# Minibinder design against disulfide-bond oxidoreductase YghU

Target, YghU: MTPLSDFPITQKWPARHPERLQLYSLPTPNGIKVSILLEELGLAYEPHLVSFEQNDQLSPAFLSLNPNNKIPAILDPNGPDGKPLALFESGAILLYLAEKTGKFLPQDAGLRYETIQWLMFQMGGIGPMFGQVGFFHKFAGKEYEDKRPLERYLGEAKRLLGVLEQRLQGRDWIMGNQYTIADIAIFPWVRCLVGFYGAGELVGFNNFPNVQRVLDAFLARPAVARGVDIPKRG

Starting binder: MDLDFDLKKLDPEDRELLEELLAAFNDYDELERKLREAKRKVKRRGKASKYLENAIEFLESWVDFFTGKDERTRKYR

The predicted pose of the binder on its target:
Amino acid sequence: MTPLSDFPITQKWPARHPERLQLYSLPTPNGIKVSILLEELGLAYEPHLVSFEQNDQLSPAFLSLNPNNKIPAILDPNGPDGKPLALFESGAILLYLAEKTGKFLPQDAGLRYETIQWLMFQMGGIGPMFGQVGFFHKFAGKEYEDKRPLERYLGEAKRLLGVLEQRLQGRDWIMGNQYTIADIAIFPWVRCLVGFYGAGELVGFNNFPNVQRVLDAFLARPAVARGVDIPKRG
Amino acid sequence: MDLDFDLKKLDPEDRELLEELLAAFNDYDELERKLREAKRKVKRRGKASKYLENAIEFLESWVDFFTGKDERTRKYR
């Protein structure tokens, strides 16, 4: 068994519980996908706050685990074949944890790939496009006099909400009656769009009652209520 | 969401201010205090880059959302 101390990231963020899964994150919409799933699973894990102080995401320790310098990342001491696994990309982490535990991902092969399809829809569409709305509406891009980039990304955000609205017609969750990692990937970003980014009116969120209904159900889950605040900040 | 702040866009005075805010990022009470101080410093100088002003507003919104002070979005916190 390779000890966790062989991973340079543990020098910057020492493992107080080296037998547990180590989570390196920030409570952003990508980070909370993983903390929410860990709370839903009831796994023992140790969260580490990756902060802006001293450019933590650019540190050699963090880059040794995640060359893309983004959160979330994990180090699982009990990975495949009993060997430690270091993993980044929120979608990959969700898939890994669901397969490892047999939970929140259907076992039937067809339903499994359909769930992964919606996970990839989030990773390739929803996350990036809602993130662009945030940049141009809420951050540095809002100073631009030319609003055509913002208008383009608002249009795409509306289209993606429309895809979700149609999918959720008559369904409790993306996969129907089964709550899955597809929901855990998607709804943190819907929350971010209408919550932190304050873009609900801009995207016409009241035109999407099914998305609203499922977002409300998602946020009402105790594991979600806990996971949106992990890692704790003070 | 991408929380990457490009410090190279800032002159030394603005960069130092933003660095002080980011150093306080882990403690919302301290960050709120530093944000008020930063806004006063910017007002007294009479100038700051739009990038710094937007970063300050972004960090204020972050704190307001996560502490529940933004009434319009509190239910999503």
């Amino acid at each position: 068994m390779t000890p966790l101390s062989d991973f340079p990231i543990t020098q910057k963020w020492p493992a107080r519980h080296p037998e547990r899964l180590q989570l390196y994150s920030l409570p952003t919409p990508n980070g909370i996908k993983v903390s929410i799933l860990l709370e839903e699973l009831g796994l023992a894990y140790e969260p580490h706050l990756v902060s802006f102080e001293q450019n933590d995401q650019l540190s050699p320790a963090f880059l040794s685990l995640n060359p893309n310098n983004k959160i979330p990342a994990i180090l699982d001491p009990n990975g495949p074949d009993g060997k430690p696994l270091a993993l980044f990309e929120s979608g990959a982490i969700l898939l890994y944890l669901a397969e490892k535990t047999g939970k929140f991902l259907p076992q039937d092969a067809g339903l499994r790939y359909e769930t992964i399809q919606w996970l990839m829809f989030q990773m390739g569409g929803i996350g990036p496009m809602f993130g662009q709305v945030g940049f141009f509406h809420k951050f540095a891009g809002k100073e631009y006099e030319d609003k055509r980039p913002l208008e383009r990304y608002l249009g795409e955000a509306k289209r993606l909400l429309g895809v979700l609205e149609q999918r959720l017609q008559g369904r409790d969750w993306i996969m129907g009656n089964q709550y899955t990692i597809a929901d855990i990937a998607i709804f943190p970003w819907v929350r971010c769009l209408v919550g932190f980014y304050g873009a609900g009116e801009l995207v016409g969120f009241n035109n999407f009652p099914n998305v609203q209904r499922v977002l409300d159900a998602f946020l009402a889950r105790p594991a979600v209520a806990r996971g949106v605040d992990i890692p704790k900040r003070g | 969401m991408d929380l990457d702040f490009d410090l190279k866009k800032l002159d030394p005075e603005d960069r130092e201010l933003l660095e002080e805010l980011l150093a306080a990022f882990n403690d919302y009470d301290e960050l709120e205090r530093k944000l008020r101080e930063a806004k006063r410093k910017v007002k007294r100088r009479g100038k700051a880059s739009k990038y710094l002003e937007n970063a300050i507003e972004f960090l204020e919104s972050w704190v307001d959302f996560f502490t529940g002070k933004d009434e319009r979005t509190r239910k999503y916190r």

All structures and binding outcomes described here were predicted by computation, and none was measured.

## The N-terminal loop and the F52 patch

Round 1 made the binder substitutions M1->T and F25->Y, and the design ranked lower than the start. M1 had rested against target T28, P29, F196 and Y197, and F25 against target F52. The variant could not be placed with confidence, so its contacts are unknown. Threonine has less nonpolar reach than methionine and tyrosine adds a polar hydroxyl, and either might have hurt.

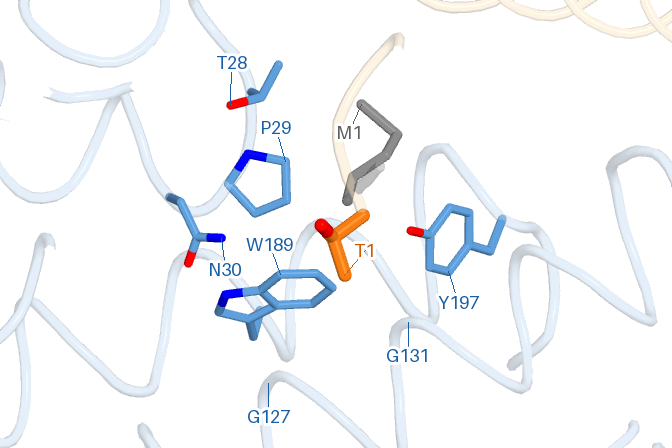
M1->T near target T28, P29, W189 and Y197, with the old side chain gray, the new one orange and target residues blue. The close-ups each come from a single predicted structure, whose polar contacts are dashed; the discussion ignores those that don't recur across predictions.

Round 2 paired L3->P with F25->Y, and predicted affinity fell. Binder L3 had lain against target T28 and F52, whereas P3 only grazed target S64. Y25 touched target L49, F52 and R233, but the binder shifted, separating M1 from target F196 and Y197 and breaking the salt bridge from D2 to target K70. New contacts, including a salt bridge from binder K50 to target E143, evidently did not compensate.

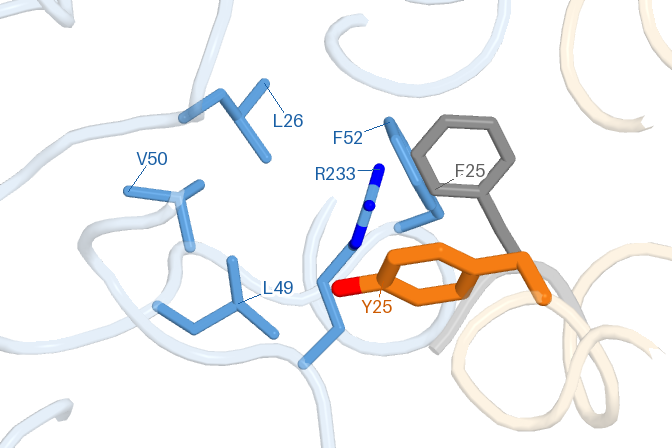
F25->Y with target L26, L49, V50, F52 and R233.

In round 3, F25->Y and S61->W ranked far lower. Binder S61, in helix 3, had hydrogen-bonded to target K138, and the variant had no reliable placement. Tryptophan may have been too large for that spot. Every design carrying Y25 had lost ground, which cast suspicion on it, although it was never tested alone.

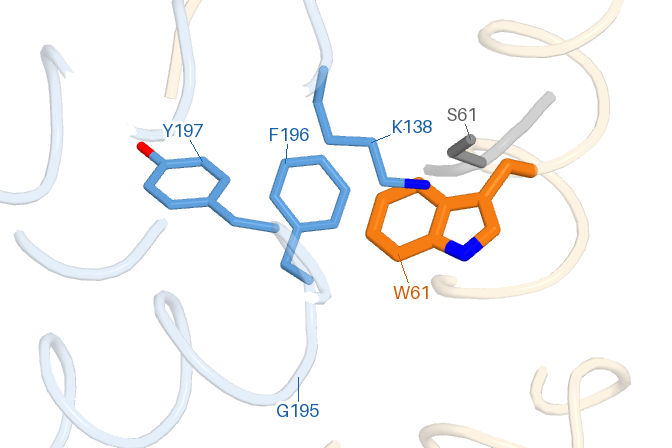
S61->W with target K138, G195, F196 and Y197.

## Helix 3 and the C-terminal tail

With E57->Q and R77->E in round 4, the modelled interaction got much weaker. Binder E57 had formed a salt bridge with target K142, which neutral glutamine cannot make. R77, at the end of the tail, had a backbone hydrogen bond to target R191. A backbone bond need not depend on the side chain, so the lost salt bridge was the simpler explanation, but no dependable model was available to confirm it.

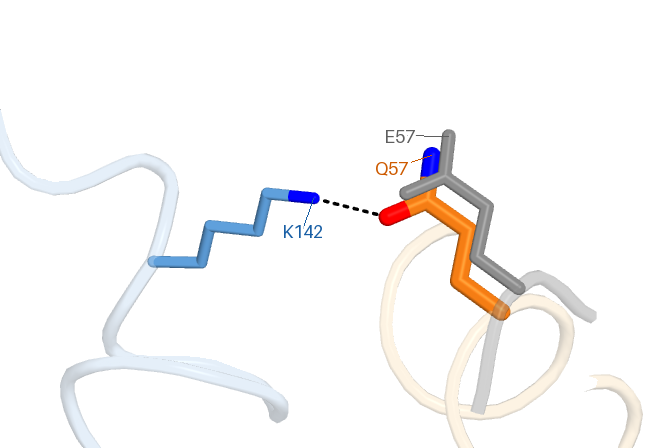
E57->Q with target K142.

Round 5 tried Y51->N and W62->Q, and predicted affinity dropped steeply. These helix 3 aromatics had covered target A140 and F196, respectively. The variant found no settled position, probably because small polar amides replace broad rings poorly on nonpolar surface.

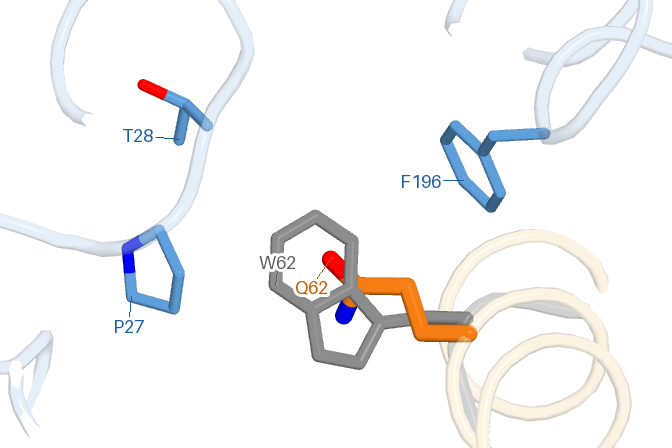
W62->Q, laid onto the earlier design's pose, with target P27, T28 and F196.

A55->R and K75->D, in round 6, also ranked far lower. Binder A55 had only brushed target F139, as K75 in the tail had brushed target L219. Such light contacts did not explain why the binding mode became uncertain, though a long, charged arginine may have crowded F139. The starting design remained the running best.

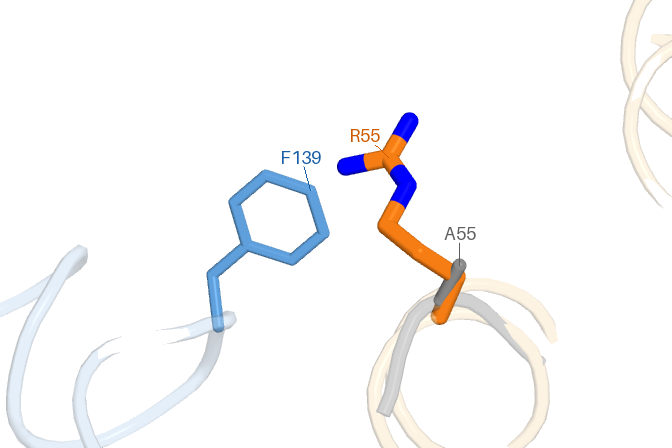
A55->R, laid onto the earlier design's pose, with target F139.

## The R233 edge and the F139 patch

Round 7 introduced L21->V and Y28->D, and predicted affinity rose. Binder Y28, in helix 2, had leaned on target R233, and D28 formed a salt bridge with it instead. Position 21, in helix 1, had no lasting target contact with either side chain. Elsewhere, binder L3 reached target L26, and Y51 and N54 reached target F139, while D2 lost its salt bridge to target K70. The new charge pair may have helped, but so may the extra packing. Both substitutions entered the running best.

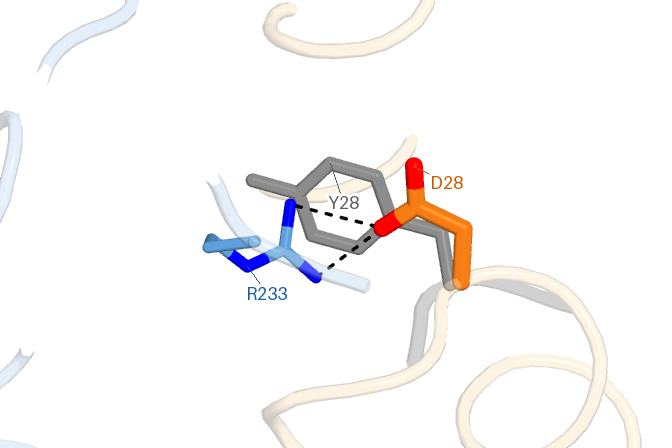
Y28->D with target R233.

In round 8, E30->R and N54->A ranked higher and were carried forward. Binder position 30, in helix 2, stayed clear of the target. A54 sat against target F139 and A140, as N54 had. Alanine favors helices and puts no polar amide against that nonpolar patch, which could account for the gain, though E30->R might have contributed. The gain came even though binder A55 lost its packing on F139 and E57 moved near the like-charged target E143.

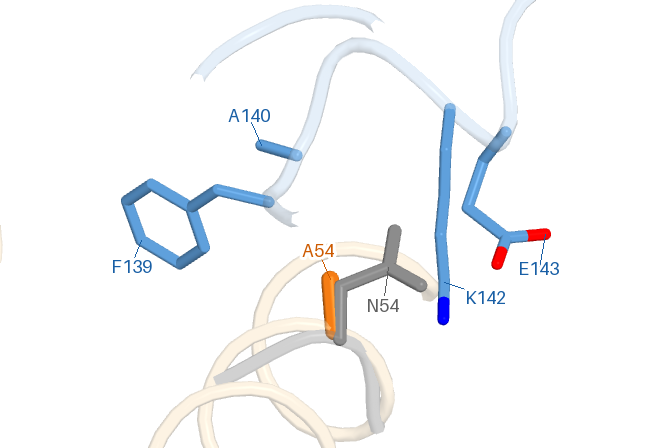
N54->A with target F139, A140, K142 and E143.

Round 9 made K50->E and F58->E, and the modelled interaction got far weaker. Binder K50 had lain beside target E143, and F58 had fitted against target K138, F139 and F196. No trustworthy complex emerged. The first substitution would put one acid beside another, and the second would put a charge against aromatic rings, so both were plausible causes.

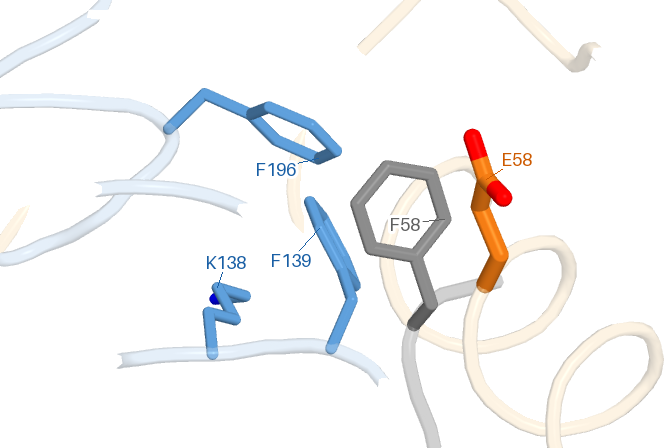
F58->E with target K138, F139 and F196.

## The loop between helices 1 and 2

L3->I, F25->Q, D27->T and S61->V made up round 10, which ranked far below the running best. Binder L3 had touched target L26, T28 and F52. F25 had touched target F52 and R233, with a backbone hydrogen bond to the latter. D27 had only skimmed target G234, and S61 by then only skimmed target K138 and F196. Losing the ring at position 25 was a likely cost, but the variant's placement was too uncertain to single out one substitution.

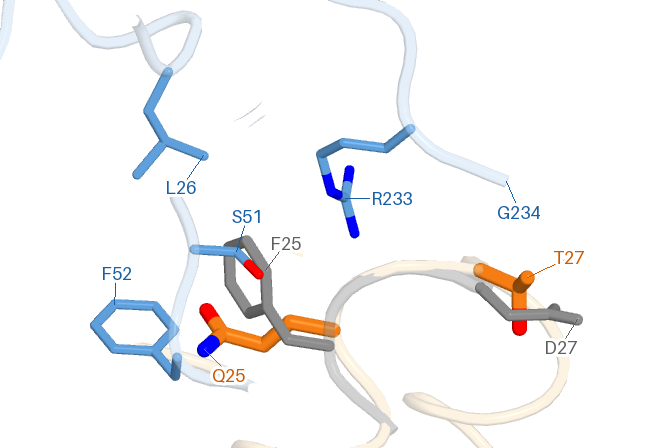
F25->Q and D27->T, laid onto the earlier design's pose, with target L26, S51, F52, R233 and G234.

Round 11 combined N26->D, Y51->F, E60->D and S61->E, and predicted affinity fell sharply. Binder N26 had rested on target L49, hydrogen-bonded to target S51 and E53, and paired its backbone with that of target G234. Y51 had covered target F139 and A140, S61 had made only light contact, and E60 had none that lasted. Aspartate cannot donate hydrogen bonds as asparagine does, but the variant could not be positioned reliably and the cause stayed open.

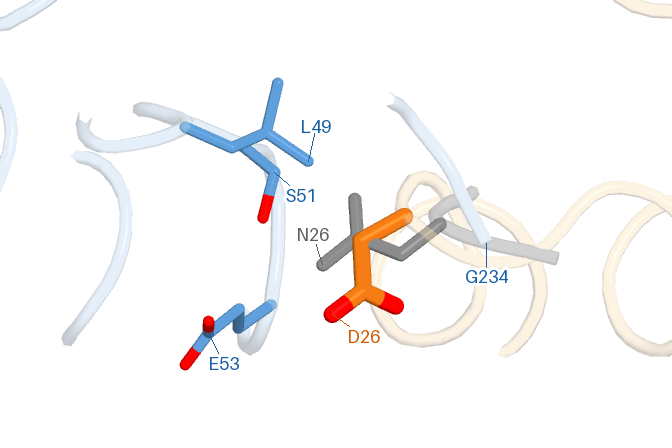
N26->D with target L49, S51, E53 and G234.

With N26->D, D28->Y, F66->H and R72->K in round 12, the modelled interaction got stronger, and all four joined the running best. Binder D26 kept the contact with target L49 and the backbone bond to G234, but gave up the hydrogen bonds to target S51 and E53 and sat near the like charge of E53. The restored Y28 both lay against target R233 and hydrogen-bonded to it. H66, in helix 3, only grazed target P27 and R233, whereas F66 had pressed on P27. K72 lightly touched target E201, where R72 had made no regular contact.

Binder M1 also moved, leaving target T28, P29 and F196 to meet F139 and form backbone hydrogen bonds with target G131 and Y197. No single substitution could take the credit. The result did show that D26 could be tolerated, which pointed toward its companions in round 11, and that a salt bridge to target R233 was not required.

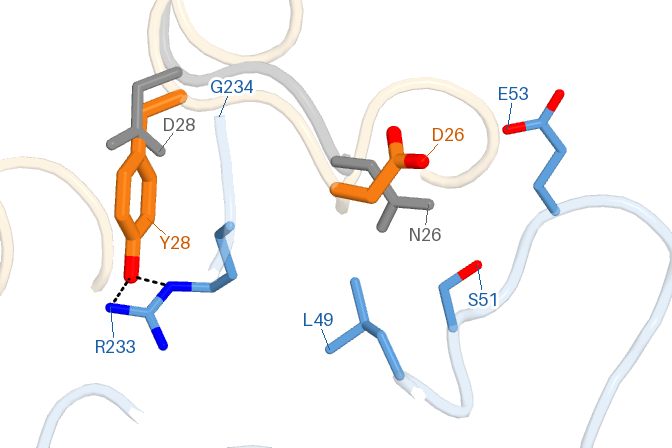
N26->D and D28->Y with target L49, S51, E53, R233 and G234.

## The start of helix 3 and other binder segments

Y51->L and A54->S ranked lower in round 13. Binder Y51 and A54 had both sat firmly on target F139 and A140. L51 merely brushed A140, and S54 only glanced off target F139, A140 and E143. M1 slid back to target T28 and P29 and reached W189, losing F139 and its backbone bonds to G131 and Y197. Looser coverage of the F139 patch probably contributed to the decline.

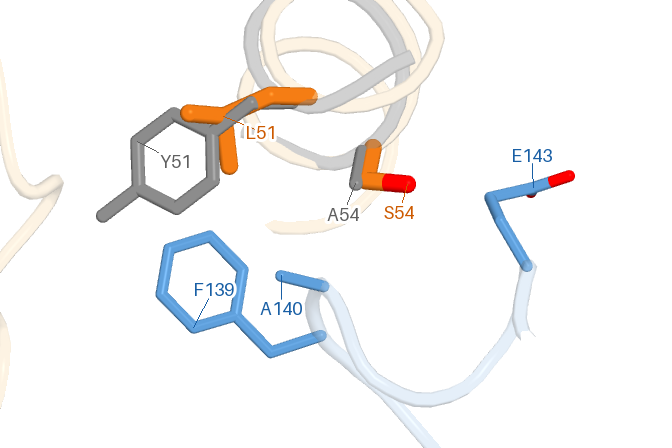
A54->S and Y51->L with target F139, A140 and E143.

Round 14 made K9->R and R44->E, and predicted affinity held about level. Neither the N-terminal loop position nor the helix 2 position engaged the target before or after, which probably explained why even a charge reversal mattered little. The pair was not kept.

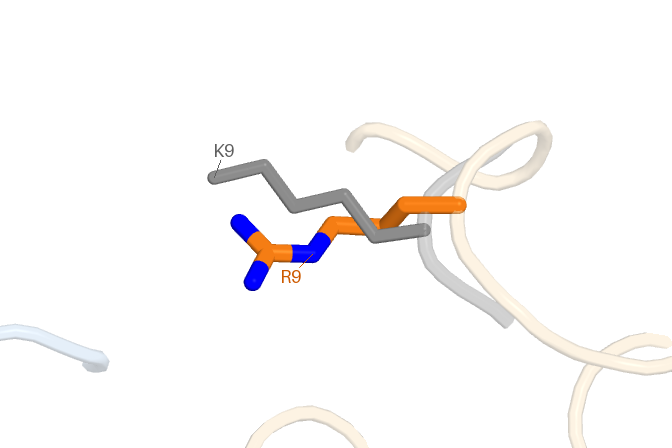
K9->R, with no target residue close enough to draw.

In round 15, D70->N and E71->P ranked about the same as the running best and were set aside. Both lay in the binder's C-terminal loop without steady target contact, and the loop appeared to accept less charge and a rigid proline.

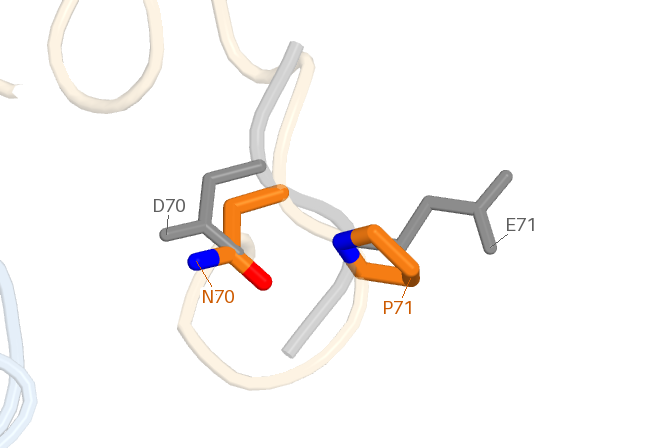
D70->N and E71->P, with no target residue near enough to show.

Round 16 brought M1->R, D26->G, Y28->F and A55->L, and the modelled interaction got much weaker. Binder R1 held no lasting contact, whereas M1 had touched target F135 and F139 and bonded to G131 and Y197. G26 only skimmed target L49, R233 and G234, without the backbone bond to G234. F28 still lay on R233 but lacked the hydroxyl for a hydrogen bond. L55 gained packing on target F139 and binder D2 on target T28, apparently too little to offset these losses.

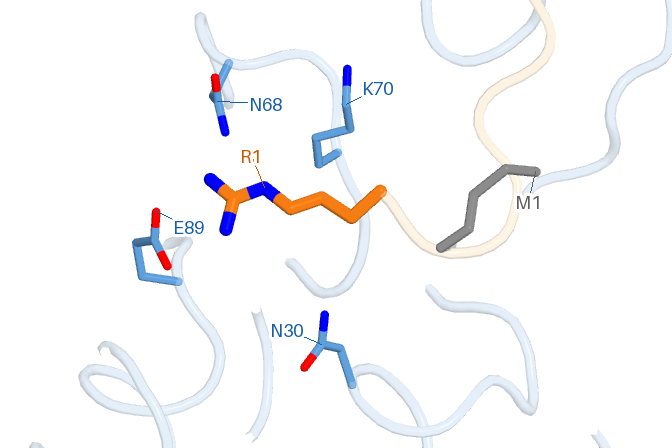
M1->R, with the old binder laid onto the new pose, and target N30, N68, K70 and E89.

E53->L and D70->N left the ranking essentially unchanged in round 17. Binder position 53, although in helix 3, did not engage the target with either side chain, and neither did position 70. The running best stayed as it was.

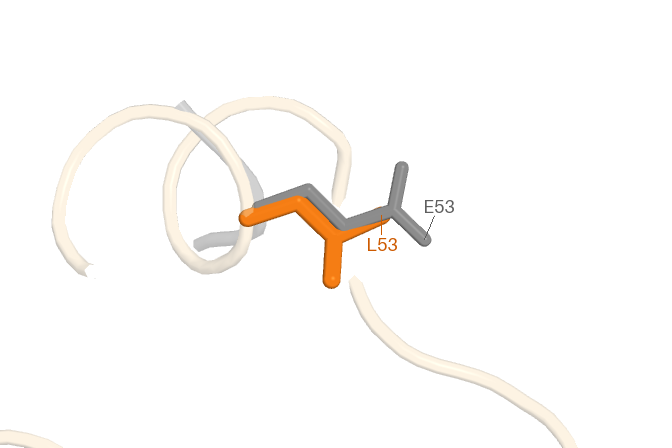
E53->L, with no target residue within drawing range.

## The resulting interface

The best design overall came from round 12. It ranked far higher than the start, and its interface was predicted with confidence. It carried L21->V, N26->D, E30->R, N54->A, F66->H and R72->K, with position 28 back at tyrosine.

Best binder: MDLDFDLKKLDPEDRELLEEVLAAFDDYDRLERKLREAKRKVKRRGKASKYLEAAIEFLESWVDFHTGKDEKTRKYR

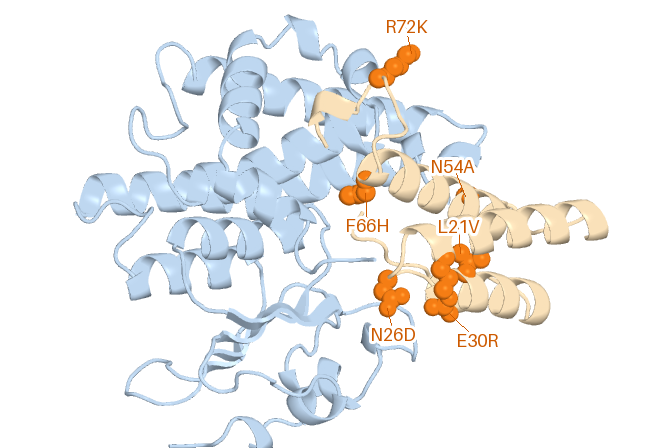
The final complex, with the target pale blue, the binder pale orange and side chains that differ from the start as orange spheres.

## What YghU wants from a binder

Because substitutions were always made in groups, preferences at single positions remain inferences. The predictions favored an aromatic face on helix 3, with binder Y51 on target F139 and A140, F58 on K138, F139 and F196, W62 on P27, T28 and F196, and F65, which was never varied, on R191, G195 and F196. They also favored a small alanine at binder position 54, small residues at 55 and 61, an acid at 57 facing target K142, and lysine at 50 beside target E143.

Around that helix, the predictions favored nonpolar binder M1 and L3, with F5, L22 and F25 gathered on target F52. Binder position 26 accepted asparagine or aspartate with a backbone bond to target G234, and position 28 accepted tyrosine or aspartate, each able to make a polar contact with target R233. Binder D4, paired with target K70, and Y76, against target R191, V194, G195 and L215, were never varied.

The predictions disfavored designs that replaced the interface aromatics, enlarged binder positions 55 or 61, removed M1, or put proline at 3 or glycine at 26. Binder positions 9, 44, 53, 70 and 71 tolerated the substitutions tried but offered no predicted gain.